# Designing a minibinder against YceD

The binder covers a largely hydrophobic surface of YceD, the large ribosomal RNA subunit accumulation protein of a Candidatus Competibacteraceae bacterium. This surface takes in a helix rich in acidic residues, the loop after it, neighboring helices and strands, and the C-terminal tail.

Target sequence: MSQLPTRIDPIVMAAETRVLEGLLPLARMPRVCAIVEQPLDTVKLRLRGTLDEAGRSLLLGHVYTQISMQCQRCLQAVAVQIDADFALAAVHSEQEAALLPDNYEPLLLPLGEDVSLVELIEDEVLLNLPIVARHEVSECAASTKDVSTAADGAADDVYQPFAGLADLLAKRPD

Starting binder, 79 residues: SSLDKEVGRIVFRELKRLAEKNGLEEELELLRDAYERFRSGKRSERRFKAAVANMYLILRMKGDLDPSLRIIEEILEEN

Backbone model:
């Protein structure tokens, strides 16, 4: 595997059809390190630049890692696997982003700028983590049927930060 | 689907409150930056969602039981 660059230019990668493969240490990903139990692992990366039929600059990527997270039920370690493909389209405006096919994610690229490879891949790892990391019920030491609800006897003046949110969501299309 | 701007504002406000309660100043700075970019346009939504998920997971690891976290979890799963 070749050395991975610190920064990449998606436009150049797409125009030159470059391929990057390698390992990125989790220790260089501070947002991921804040949530994993053993941050000594690596992320296996494959990233390919290409142009699509419309001439869009694409980064087609794959990330693989296995990490240990805290189970949200029993608070002990649970294994989480990330094994995901992604497709990023370099765009320079919201208008361009709005025209992308649904399977492409916009990558905002200010003119004349490149991007940090580690930060880009860290985003992909974070986007693919389970929102709630839990053992299966049979594997969890603290298996219970119920999660505690709000305290009994709540007063009318209890802080309700999401008051009105259900109304907003009910009026949204889809 | 797209994250509604008003929903995003409320999510940020609640995560900011919880981050301050838990002494997560560095993590809050990253979330704030992502939120400010999100306010400016749809193209920043992906990074904001990642920052929200990251803060949510950190708060859950600290054992915070605030009811807002359950609602934020539901919003993340829907978007």
């Amino acid at each position: 595997m070749s050395q991975l660059p610190t920064r990449i230019d998606p436009i150049v990668m797409a125009a030159e059809t470059r391929v990057l493969e390698g390992l990125l240490p989790l220790a260089r990903m501070p947002r991921v390190c804040a949530i994993v139990e053993q941050p000594l692992d690596t992320v296996k990366l494959r990233l390919r630049g290409t142009l699509d039929e419309a001439g869009r600059s694409l980064l087609l990527g794959h990330v693989y890692t296995q990490i240990s997270m805290q189970c949200q039920r029993c608070l002990q370690a649970v294994a989480v696997q990330i094994d995901a493909d992604f497709a990023l389209a370099a765009v320079h405006s919201e208008q361009e982003a709005a025209l992308l096919p649904d399977n492409y994610e916009p990558l905002l690229l200010p003119l004349g700028e490149d991007v940090s490879l580690v930060e880009l891949i860290e985003d992909e790892v974070l986007l693919n983590l389970p929102i709630v990391a839990r053992h299966e019920v049979s594997e969890c030491a603290a298996s219970t049927k119920d999660v505690s609800t709000a305290a009994d006897g709540a007063a009318d003046d209890v802080y309700q930060p999401f008051a009105g949110l259900a109304d907003l969501l009910a009026k949204r299309p889809d | 689907s797209s994250l509604d701007k008003e929903v995003g504002r409320i999510v940020f406000r609640e995560l900011k409150r919880l981050a301050e309660k838990n002494g997560l100043e560095e993590e809050l700075e990253l979330l704030r930056d992502a939120y400010e970019r999100f306010r400016s346009g749809k193209r920043s939504e992906r990074r904001f969602k990642a920052a929200v998920a990251n803060m949510y997971l950190i708060l859950r690891m600290k054992g915070d039981l605030d009811p807002s976290l359950r609602i934020i979890e539901e919003i993340l799963e829907e978007n």

All structures and binding outcomes here come from computer prediction, not from measurement. Each candidate is built on the template, meaning the best design so far, and compared with it.

## Helices 3 and 4 and the N-terminus

The first candidate is M61A+R70K. The binder's Met61, in helix 3, rests on the target's Ala34 and Ile35, while Arg70 in helix 4 has no steady partner. The pair ranks worse and yields no reliable binding pose. Losing methionine's hydrophobic reach is a plausible cause, but the mutations are not tested separately.

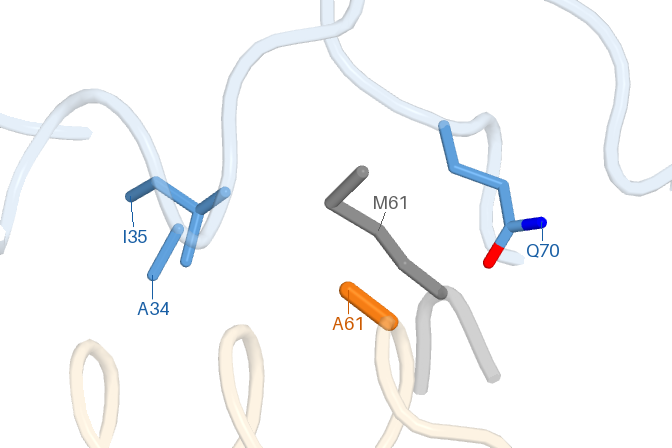
M61A near Ala34, Ile35 and Gln70, with the old side chain gray, the new one orange and target residues blue. Dashes in these pictures mark polar contacts in a single prediction; the discussion ignores those that don't recur across predictions.

S2R replaces an N-terminal serine that hydrogen-bonds to the target's Arg172 through a backbone contact. It ranks better and becomes the template. Arg2 finds no lasting partner in this model, so the contacts do not explain the gain.

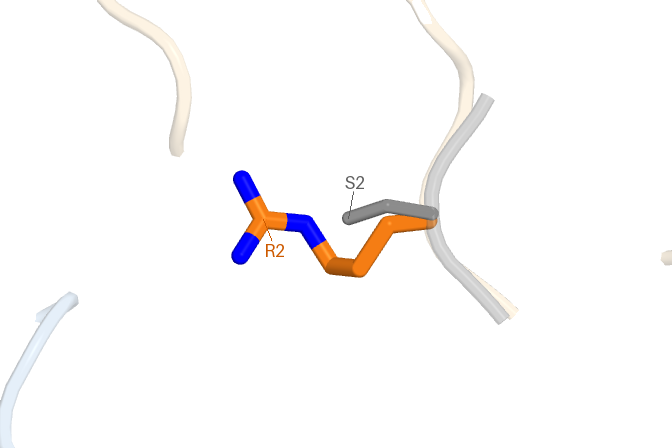
S2R, with no target residue close enough to draw.

In helix 3, I58M changes a residue lying against the target's Ala34. The mutation is expected to reduce affinity. Met58 still meets Ala34, but the binder shifts and its Asn54 loses a hydrogen bond to the backbone of target Arg31. The longer side chain may fit this spot less well.

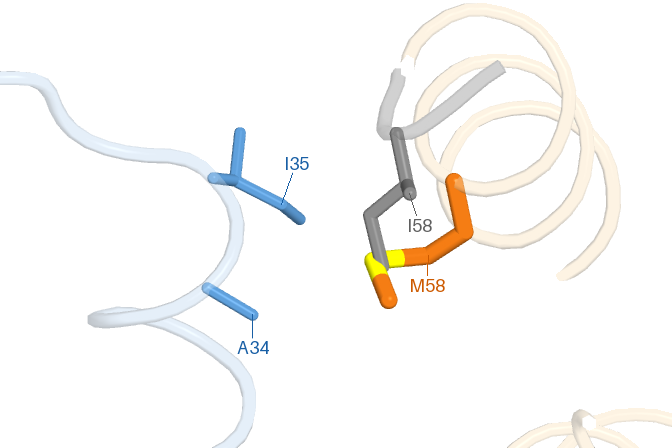
I58M beside the target's Ala34 and Ile35.

K49R swaps one positive residue for another where helix 3 grazes the target's Leu127. The ranking is about the same, and the template stays. Arg49 is just as peripheral, and the shifted pose trades some contacts for others.

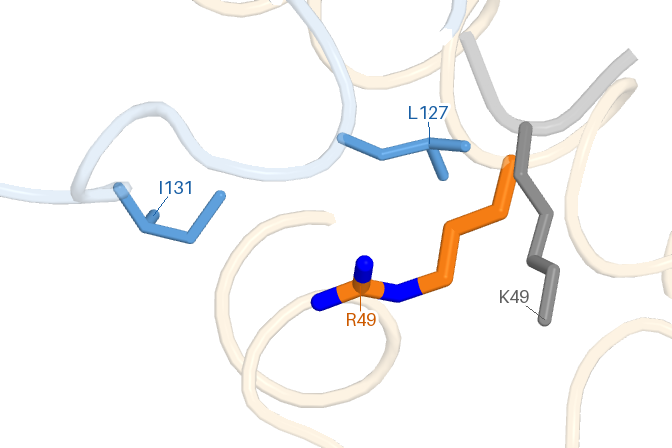
K49R with the target's Leu127 and Ile131.

Next door, A50N alters an alanine nestled against the target's Asp123 and Leu127. This candidate ranks far worse, with no dependable pose. The helices probably approach too closely here to admit a larger, polar side chain.

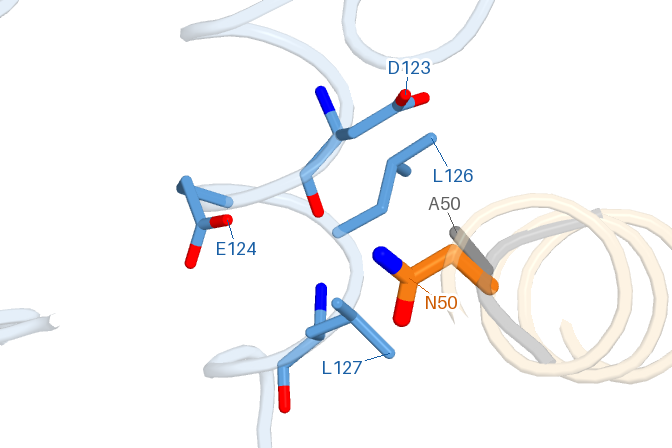
A50N laid onto the earlier pose, with the target's Asp123, Glu124, Leu126 and Leu127.

## The loop before helix 3 and the face toward the tail

G41S adds a side chain to a loop glycine that only brushes the target's Glu94. Predicted affinity falls. Ser41 adds no real contact, and in the shifted pose the binder's Arg46 loses Leu88, Glu105 and its salt bridge to Glu124. Glycine may allow a loop shape that serine disfavors.

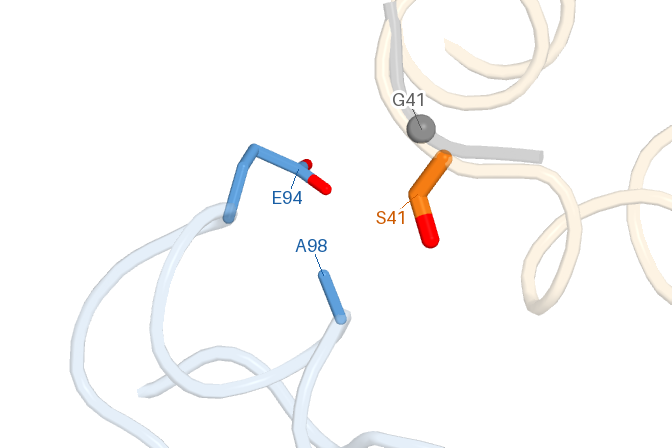
G41S near the target's Glu94 and Ala98, with the old binder laid onto the new pose.

In helix 1, E14V replaces a glutamate that hydrogen-bonds to the target's Tyr159 and lies against Pro161 and Phe162. It ranks far worse, and the binder cannot be placed with confidence. Short, branched valine cannot make that hydrogen bond and is also less suited to a helix, either of which could matter.

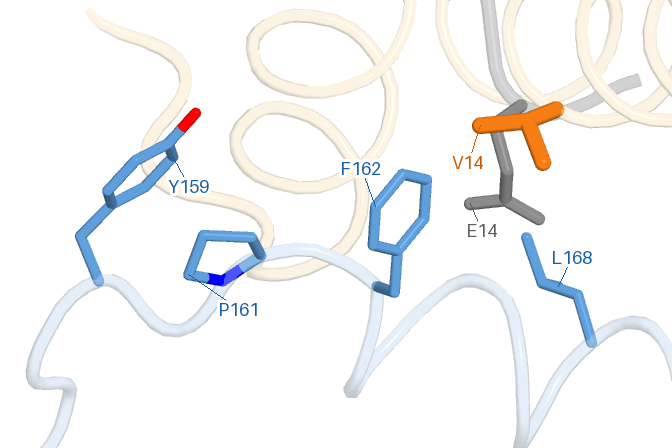
E14V with the target's Tyr159, Pro161, Phe162 and Leu168.

V7I+E73A changes Val7 in helix 1, which scarcely reaches the target's Leu165, and Glu73 in helix 4, which leans on Ile131. Together they are expected to enhance affinity greatly, and both enter the template. Ile7 contacts Leu165 and Leu169, while Ala73 mostly withdraws from Ile131 and the binder's Glu77 meets it instead. Fuller hydrophobic packing could help, as could removing a charge beside Ile131, but the credit cannot be divided.

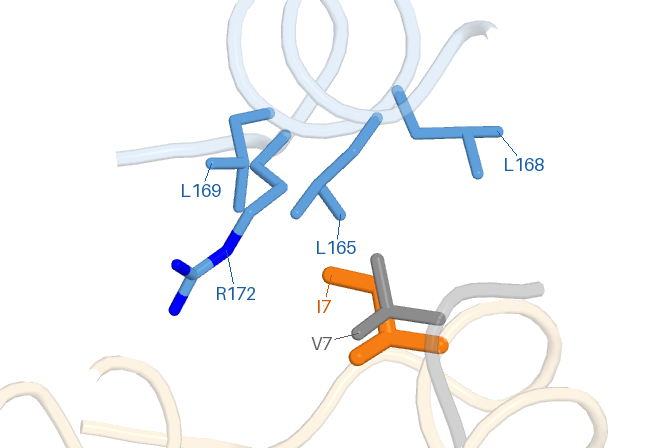
V7I among the target's Leu165, Leu168, Leu169 and Arg172.

I58F puts a ring where the template's isoleucine now lightly touches the target's Ala34 and Ile35. The result ranks far worse and has no trustworthy pose. Taken with methionine, this suggests a shallow site that suits a compact side chain.

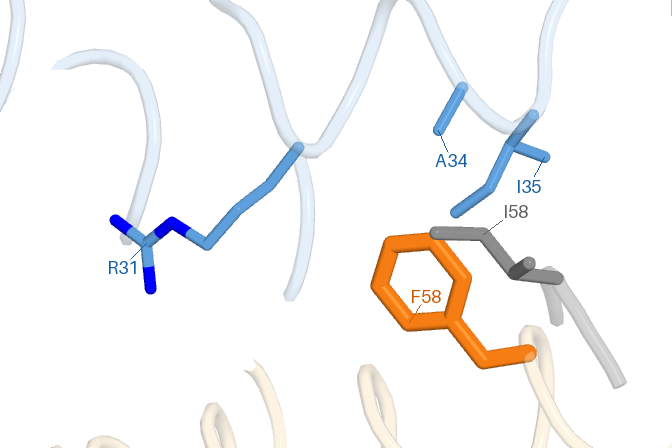
I58F facing the target's Arg31, Ala34 and Ile35.

E14R reverses the charge of the glutamate that bonds to the target's Tyr159 and contacts Phe162. A large reduction in affinity is predicted, again without a convincing pose. Arginine is long and polar, so those traits alone seem insufficient, and its bulk or positive charge may be the problem.

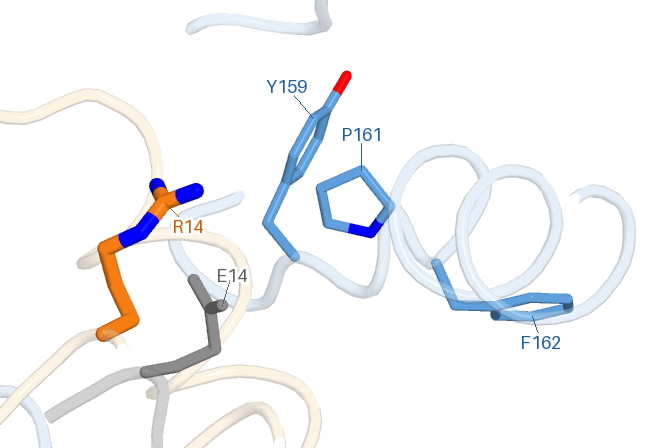
E14R beside the target's Tyr159, Pro161 and Phe162.

Back in the loop, K42R changes a lysine that skims the target's Leu108 and Pro110. It ranks far worse. Arg42 skims only Leu108, and the binder's Ile7 loses Leu169, but these small differences do not account for so large a drop.

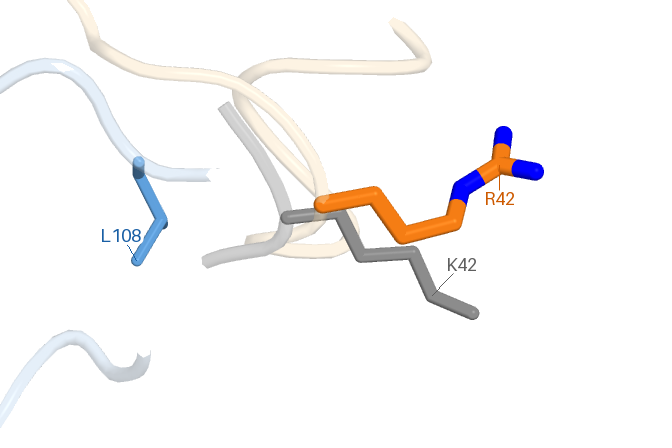
K42R next to the target's Leu108.

## Around the target's acidic helix

A53K lengthens a helix 3 residue that makes only glancing contact with the target's Leu126. The candidate ranks far better and takes over as the template. Lys53 runs along Leu126, Leu127, Leu129 and Ile131 and hydrogen-bonds to the backbone of those leucines. Carbonyl oxygens at a helix's C-terminal end often lack partners, so the lysine probably caps the target helix with its amino group while burying its hydrocarbon stem.

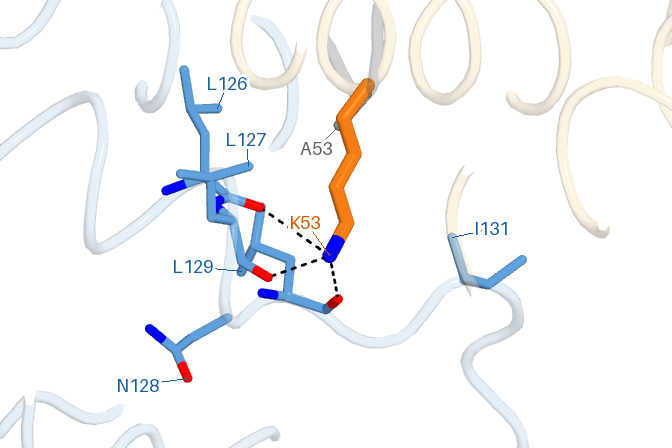
A53K with the target's Leu126, Leu127, Asn128, Leu129 and Ile131.

K42E+R46K alters both Lys42, at the fringe of the target's Leu108 and Pro110, and Arg46, which contacts Leu88 and Leu127 and forms a salt bridge with Glu124. This combination is expected to reduce affinity sharply. Glu42 has no stable contact, Lys46 keeps only Leu127, and the binder's Arg43 loses its salt bridge to Glu113. Arginine's broader reach may matter at 46, but position 42 has already proved sensitive, so neither mutation can take the blame alone.

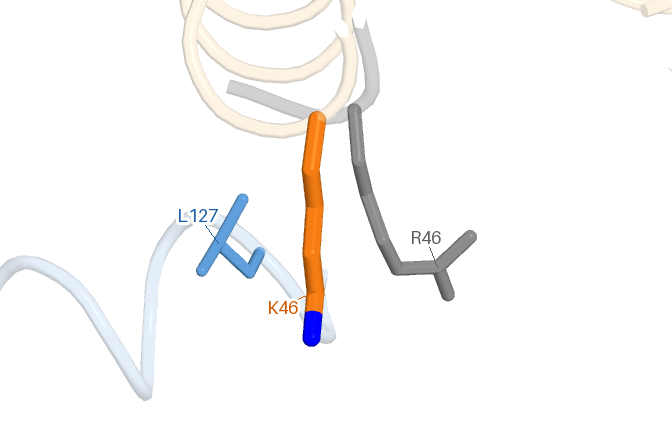
R46K by the target's Leu127, with the old binder laid onto the new pose.

## Helix 1 and the start of helix 3

K5S removes a helix 1 lysine that forms a salt bridge with the target's Glu94. Predicted affinity is essentially unchanged, so Lys5 stays. Ser5 has no regular partner, which suggests that this charge pair contributes little.

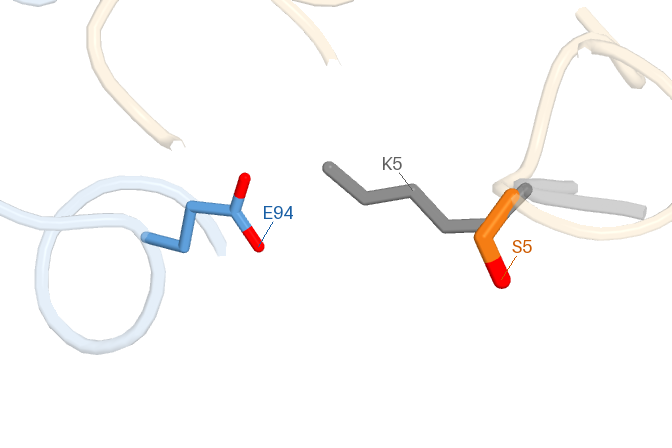
K5S opposite the target's Glu94.

E14Q neutralizes the glutamate, which in this template sits against the target's Pro161 and Phe162. It ranks level with the template and is not carried forward. Gln14 keeps the Phe162 contact and hydrogen-bonds to the Pro161 backbone. Set beside valine and arginine, tried on earlier templates, it suggests that glutamate's size and polar tip matter more than its negative charge.

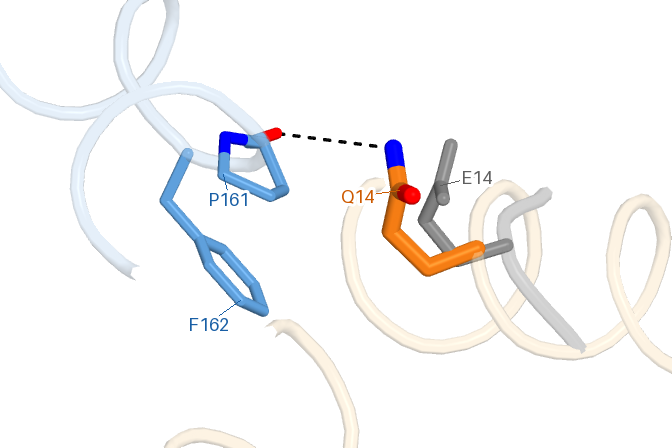
Position 14 in E14Q, with the target's Pro161 and Phe162.

I10E places a charge where isoleucine touches the target's Phe162. The ranking hardly moves, and Ile10 is retained. Glu10 makes no consistent contact, and the binder's Arg13 and Glu14 lose theirs with the tail. That tolerance is unexplained, and it cautions against reading position 14 through its contacts alone.

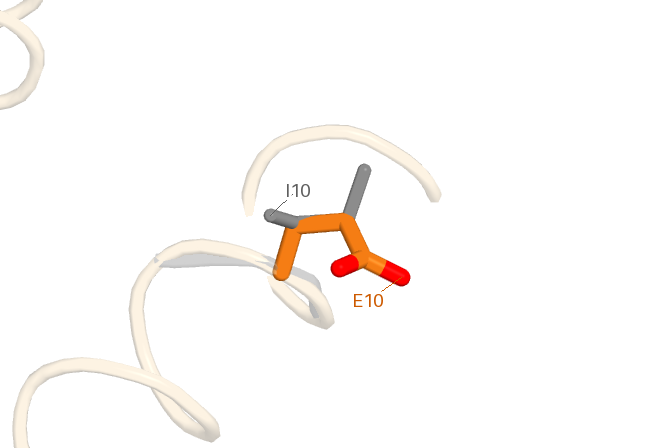
I10E with the old binder laid onto the new pose and no target residue near enough to draw.

R47S shortens a helix 3 arginine that forms a salt bridge with the target's Asp123 but also lies close to its positively charged Arg31. The mutation is expected to enhance affinity and joins the template. Ser47 hydrogen-bonds to Asp123, probably keeping a useful polar contact while relieving repulsion. Farther away, the binder's Arg2 pairs with Asp174, and its Asp4 and Glu6 with Arg172, which may also contribute.

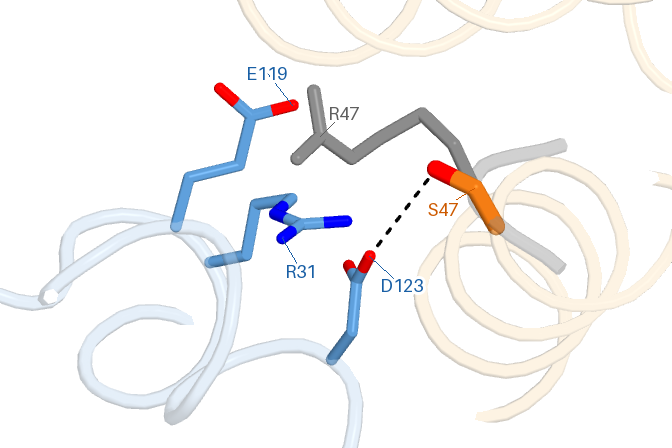
R47S with the target's Arg31, Glu119 and Asp123.

## What the YceD surface asks of a binder

The best design carries S2R+V7I+A53K+R47S+E73A. It ranks far better than the starting binder and has a confidently predicted interface.

Final sequence: SRLDKEIGRIVFRELKRLAEKNGLEEELELLRDAYERFRSGKRSERSFKAAVKNMYLILRMKGDLDPSLRIIAEILEEN

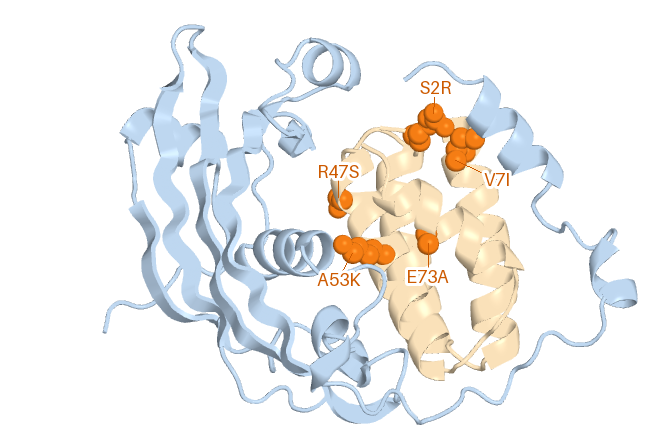
The final complex, with the target pale blue, the binder pale orange and side chains that differ from the start as orange spheres.

The predictions favor an interface built around helix 3. They call for lysine at binder position 53 to meet the backbone at the end of the target's acidic helix, a small residue at 50, and a short polar one at 47 facing Asp123. Arg46 pairs with the target's Glu105 and Glu124, and Asn54 bonds to the Arg31 backbone. The binder's Leu57, Ile58 and Met61 cover the hydrophobic patch around Ile35, with compact isoleucine preferred at 58.

Toward the target's tail, the models favor glutamate or glutamine at 14, arginine over serine at 2, and isoleucine at 7 combined with alanine at 73. The binder's helix 4 adds hydrophobic contacts with Phe162, Leu165, Leu169 and Ile131. Positions 5, 10 and 49 tolerate the substitutions tried.

The predictions argue against extra bulk at 50 or 58, valine or arginine at 14, and a positive charge next to the target's Arg31. They also favor leaving the binder's Gly41 and Lys42 alone, even though both sit at the edge of the interface.